Designing a nanobody against a bacterial WGR domain-containing protein

The target is a bacterial WGR domain-containing protein, or possibly one domain of it: MAYLEYRDEQSEKFWQINIEGCSHTVTFGRIGTKGQSKTKTFASAEKCEKDAAKLIQSKKAKGYVAPGETPQTKAPAESLLATTLSAA

The starting nanobody, numbered sequentially rather than by an antibody scheme: QVQLQESGGGLVQAGGSLRLSCAASGTSSIILNGGWYRQAPGKEREFVAAIDLDGNTNYADSVKGRFTISRDNAKNTVYLQMNSLKPEDTAVYYCAVNVTYLSSGGLEYYWGQGTQVTVSS

All structures and binding effects here are model predictions, so experiments might show something different.

1. Q: What does G106Y, in the binder's CDR3, do to target engagement? A: It probably makes engagement far stronger. G106 has no steady contact, whereas Y106 lies against A66 and E69 in a target loop, and binder L107 gains a backbone hydrogen bond to E69. The ring likely covers surface that glycine leaves bare. This candidate becomes the template, the design on which further substitutions are made.

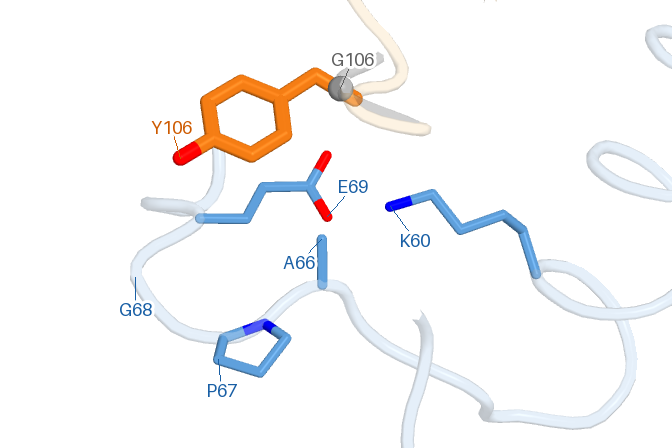
G106Y near target K60, A66 and E69, with the old residue gray, the new one orange and target residues blue. These views use one predicted model apiece and draw its polar contacts as dashes; a bond that most other predictions lack is treated as absent in the text.

2. Q: True or false: I30V, in CDR1, weakens binding. A: True, predicted binding is weaker, and I30 stays. Both side chains touch A53 on a target helix, so the contacts do not explain the loss. Isoleucine's extra carbon may simply give a snugger fit.

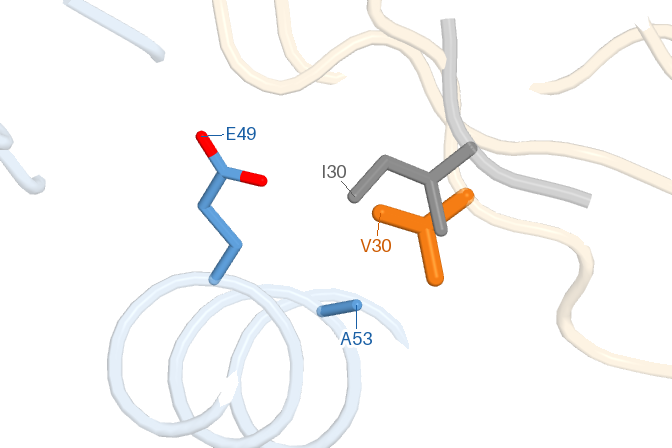
I30V beside target E49 and A53.

3. Q: After L32K, N33Y, L53R and G105N, how well does the nanobody bind? A: Probably far less well, and the template stands. Binder L32 and L53 normally cover the target helix around A53, while N33 meets target L81 and the G105 backbone bonds to target K60. The candidate cannot be placed reliably. New positive charges near target K50 and K54 may be repelled, but no substitution is tested alone.

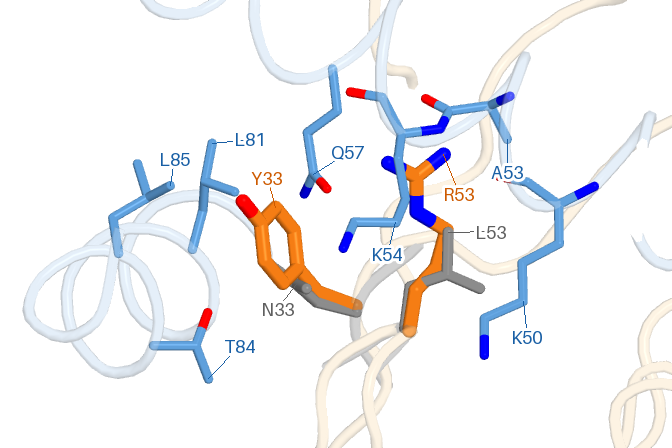
N33Y and L53R laid onto the template's pose, near target K50, K54 and L81.

4. Q: Is the candidate with N33D, L53G, V97I and G105K a poorer binder than the template? A: Yes, it is predicted to be far poorer, with no dependable pose. L53G removes a side chain resting on target K50, A53 and K54. N33D puts charge by the target's nonpolar L81, and G105K brings lysine toward target K60. Any of these could hurt, as could altering V97, though it has no steady target contact.

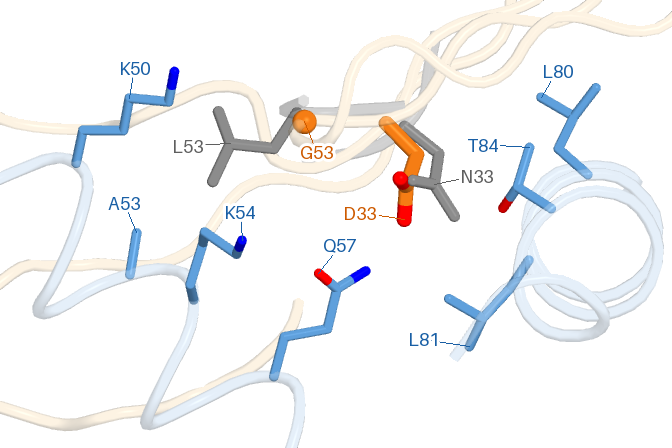
N33D and L53G laid onto the template's pose, near target A53, K54 and L81.

5. Q: Is the D54G candidate a weaker or stronger partner for the target? A: Much weaker, the model suggests. In CDR2, D54 lies against target K54 and forms a salt bridge with it. Glycine offers neither side chain nor charge, and the pose becomes uncertain, suggesting that this charge pair helps anchor the binder.

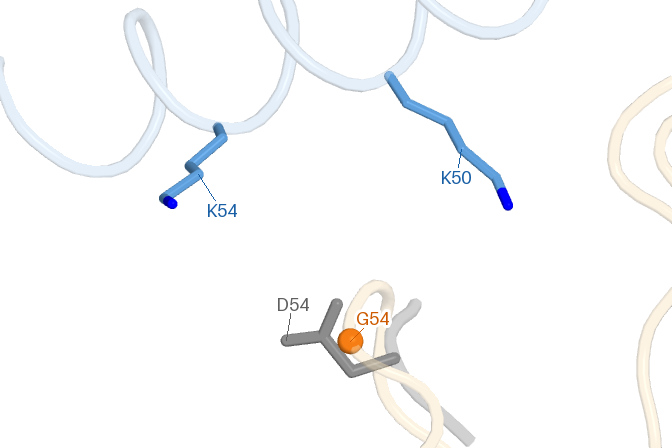
D54G beside target K50 and K54.

6. Q: Tell me if L102W compromises binding. A: Yes, predicted binding is badly compromised. L102, in CDR3, nestles among target I19, on a strand, and E49, A52 and A53, on a helix. With tryptophan, no convincing complex emerges. The residue is still hydrophobic, but its double ring is presumably too large for this niche.

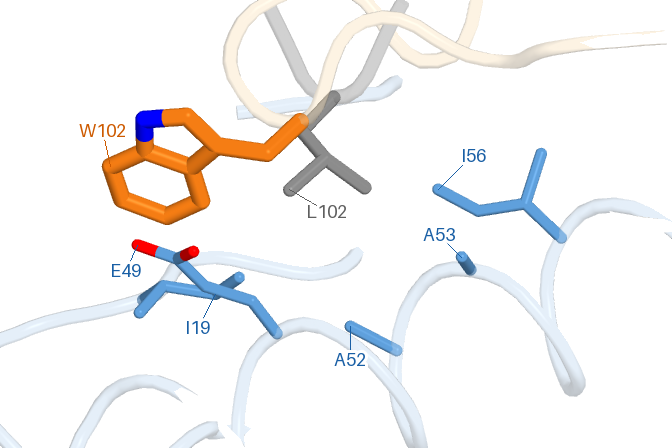
L102W among target I19, E49, A52 and A53.

7. Q: Predict the consequence of L53A, Y106A, L107E and Y109K for engagement. A: Probably far weaker engagement. Both new alanines only graze the target, the pose shifts, and binder D54 loses its salt bridge. Position 109 leaves target Q72 and E78 for T83. Binder E107 gains a salt bridge to target K60 but sits near the like charge of E69. One new charge pair apparently cannot repay the combined losses.

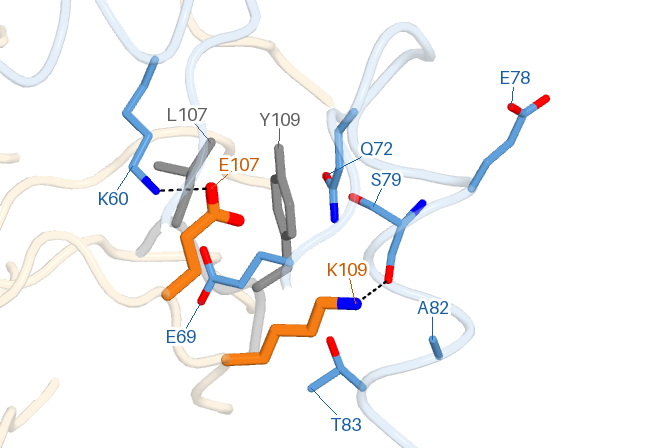
L107E and Y109K with target K60, E69, E78 and T83.

8. Q: True or false: D52N, N98F, T100L and Y109R together weaken binding. A: True, modelled binding is far weaker, with no trustworthy pose. In the template, D52 and N98 make little or no contact, T100 touches target A53, and Y109 meets target Q72 and E78. Crowding or the more positive charge may be responsible, but the effects cannot be separated.

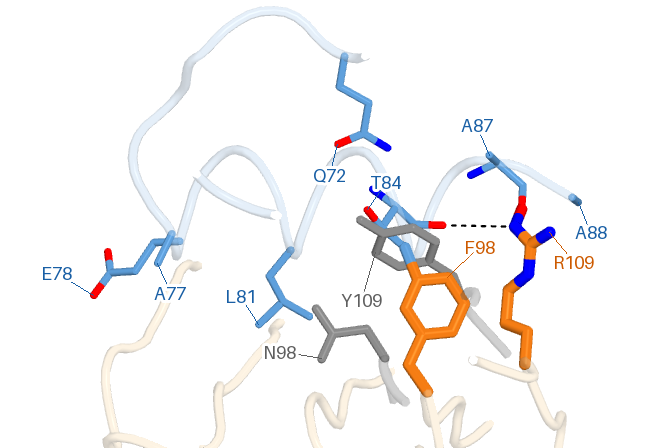
Y109R and N98F near target Q72, E78 and L81.

9. Q: After N58L, S104T, Y106F and L107F, how well does the nanobody bind? A: Probably better than before, and all four enter the template. L58 reaches target T84 and A88, where asparagine had no steady contact. F106 adds target G68 to A66 and E69, so the tyrosine hydroxyl seems dispensable. F107 adds target Q57 while keeping K60 and the backbone bond to E69. Position 104 stays peripheral, and binder A74 loses its hydrogen bond to target E46. Broader nonpolar packing plausibly explains the gain, though the credit belongs to the set.

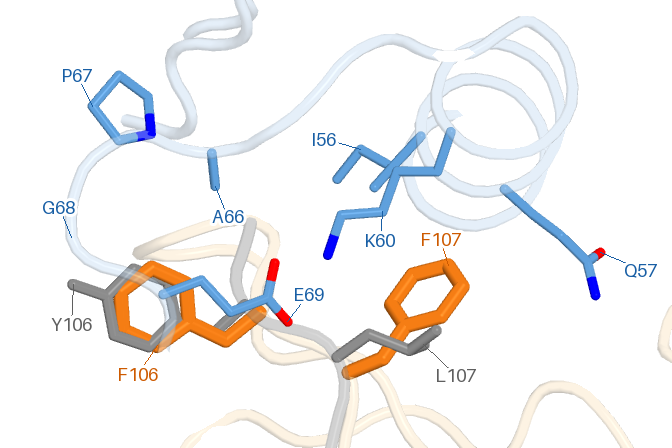
Y106F and L107F with target Q57, K60, A66, G68 and E69.

10. Q: Is the candidate with A50L, A96M, T104M and G105H a poorer binder than the template? A: Yes, far poorer in the prediction, and its placement is unresolved. Binder A50 touches target L85 and the G105 backbone bonds to target K60, while A96 and T104 hardly reach the target. Every substitution adds bulk, so crowding is plausible, though its location is unclear.

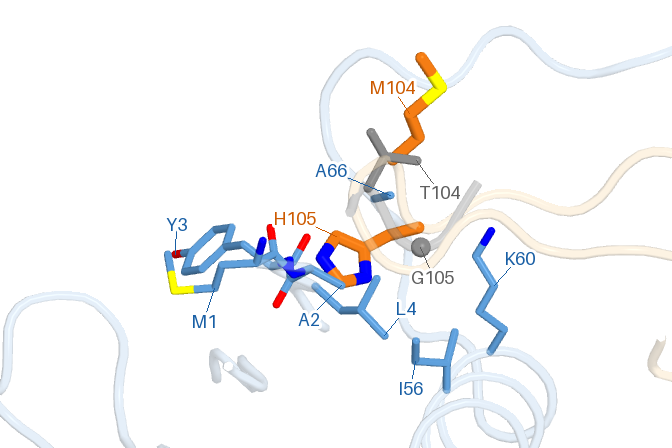
G105H and T104M laid onto the template's pose, near target A2, Y3, K60 and A66.

11. Q: Is the A96S candidate a weaker or stronger partner? A: Apparently neither, as computed binding is about the same. A96 brushes target L81, and serine merely brushes target A75 and A77. A small change this far from the main contacts seems to matter little. The template keeps alanine.

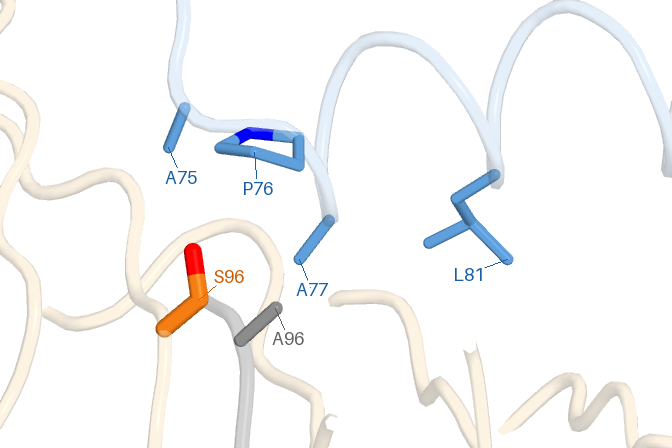
A96S near target A75, A77 and L81.

12. Q: Tell me if G35L, D54Y, N56Y and Y109Q compromise binding. A: Yes, binding is expected to suffer greatly, and no reliable pose is found. D54Y removes the charge paired with target K54, and Y109Q removes a ring lying on target K74 and E78. G35 and N56, both marginal contacts, gain bulk. The earlier D54G result makes the salt bridge a suspect, without clearing the others.

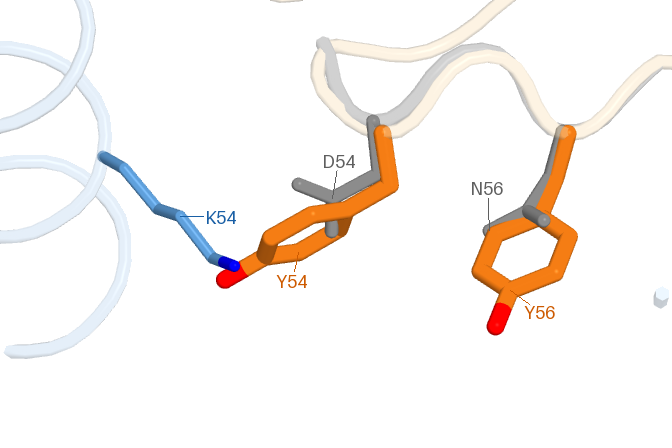
D54Y and N56Y laid onto the template's pose, beside target K54.

13. Q: What do S103R, T104S, F106S and E108Y do to engagement? A: They probably weaken it greatly, leaving the binding position uncertain. Binder S103, T104 and E108 touch the target only lightly, whereas F106 covers target A66, G68 and E69. Losing that ring is a reasonable explanation, although the accompanying substitutions could also disturb CDR3.

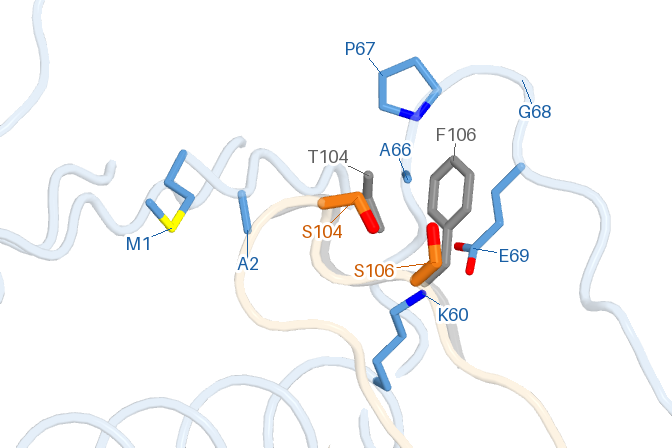
F106S and T104S near target A2, A66, G68 and E69.

14. Q: True or false: G34F, in CDR1, makes a weaker binder. A: True, it is predicted to be weaker. Phenylalanine, like glycine, only skims target L81. Elsewhere, binder Y109 gains contact with L81 while binder L53 loses target A53. The ring may nudge its neighbours without adding useful packing of its own.

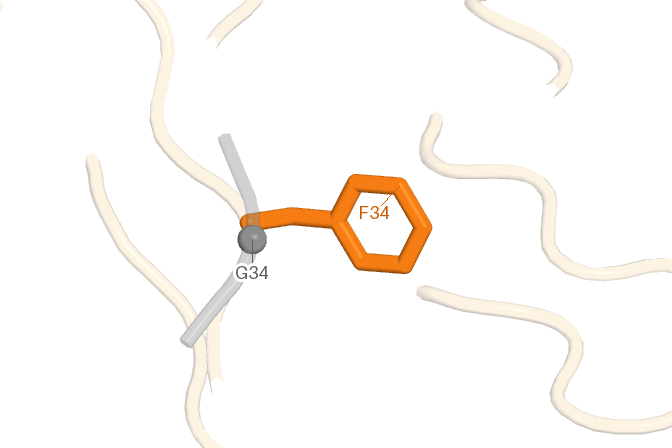
G34F, with no target residue close enough to draw.

15. Q: After D54Q, how well does the nanobody bind? A: Probably far less well, and the model settles on no clear pose. Glutamine can form hydrogen bonds but, being neutral, cannot replace the salt bridge to target K54. Polarity alone seems insufficient here.

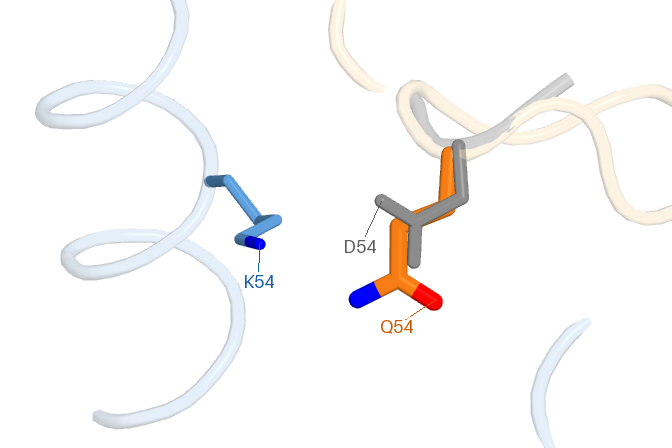
D54Q beside target K54.

16. Q: Is the D54E candidate a poorer binder than the template? A: No, it is predicted to be about equivalent. Glutamate keeps the salt bridge to target K54 and also rests against that lysine. Set beside glycine and glutamine, this suggests that negative charge matters more than exact length. The template retains D54.

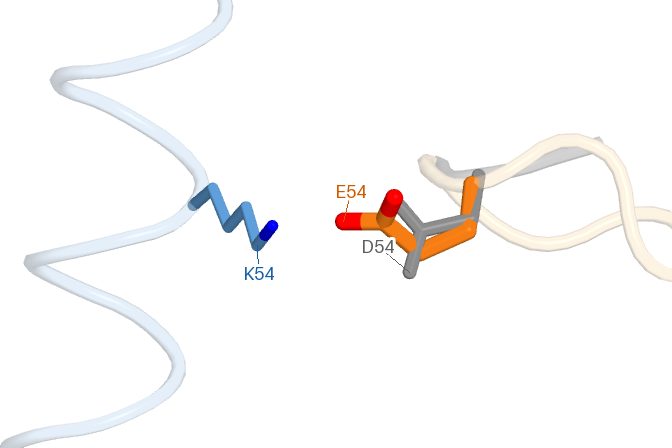
D54E beside target K54.

17. Q: Is the F106M candidate a weaker or stronger partner? A: Weaker, it appears from the model. Methionine keeps target E69 but loses A66 and G68, although binder F107 picks up target I56. A flat ring likely covers this loop better than a flexible chain does, so F106 stays.

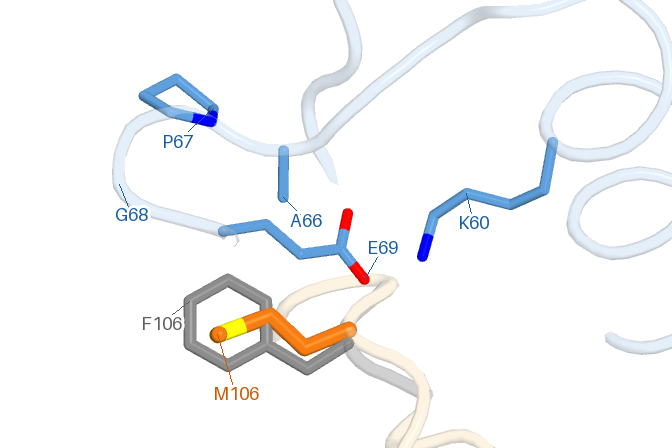
F106M beside target A66, G68 and E69.

18. Q: Tell me if L102H compromises binding. A: Yes, predicted binding falls sharply, with no credible pose. Histidine puts a polar ring where leucine fits against target I19, E49, A52 and A53. Together with the tryptophan result, this suggests a niche suited to a moderately sized aliphatic side chain.

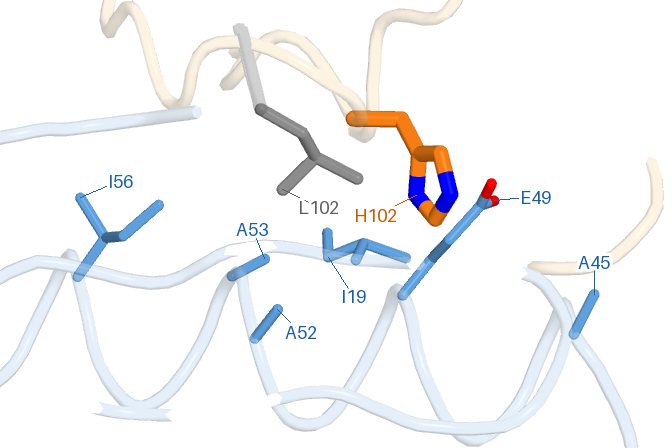
L102H laid onto the template's pose, among target I19, E49, A52 and A53.

19. Q: Predict the consequence of T100V, in CDR3, for engagement. A: Probably stronger engagement. Valine keeps threonine's contact with target A53 and adds I56. Exchanging a hydroxyl for a methyl preserves the branched shape and likely suits this nonpolar face of the helix better. V100 enters the template.

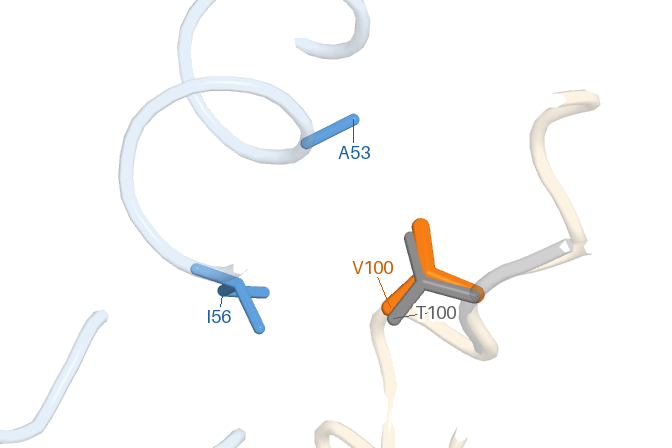
T100V beside target A53 and I56.

The best design overall carries N58L, T100V, S104T, G106F (by way of tyrosine) and L107F. It has a confidently modelled interface and is predicted to bind far better than the starting nanobody.

Its sequence: QVQLQESGGGLVQAGGSLRLSCAASGTSSIILNGGWYRQAPGKEREFVAAIDLDGNTLYADSVKGRFTISRDNAKNTVYLQMNSLKPEDTAVYYCAVNVVYLSTGFFEYYWGQGTQVTVSS

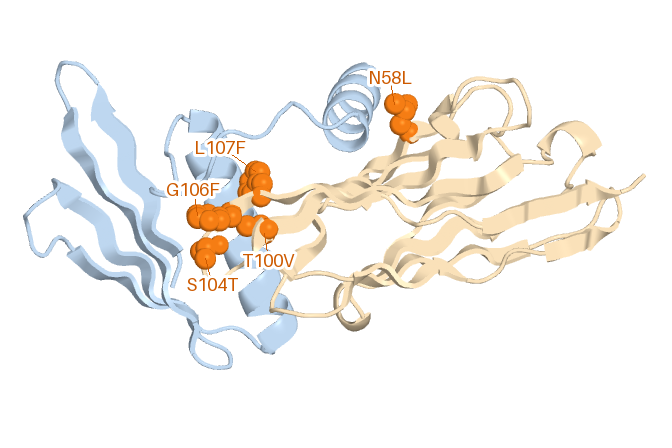
The final complex, with the target pale blue, the binder pale orange and side chains that differ from the start as orange spheres.

So what does this target want from a binder? Along the target helix around A53 and I56, the predictions favor aliphatic side chains of well-matched size: isoleucine at binder position 30, valine at 100 and leucine at 102, with L32 and L53 packing alongside. They favor an acid, either aspartate or glutamate, at binder position 54 to pair with target K54, and an aromatic ring at 106 over the target loop from A66 to E69. Binder L58 and F107 extend the packing, though they are supported only as part of a group.

The predictions disfavor neutralizing position 54, putting tryptophan or histidine at 102, giving up the ring at 106, shortening I30 to valine and placing phenylalanine at 34. They also lean toward keeping L53 and G105, whose backbone bonds to target K60, but that advice is less certain because both are only ever replaced alongside other residues.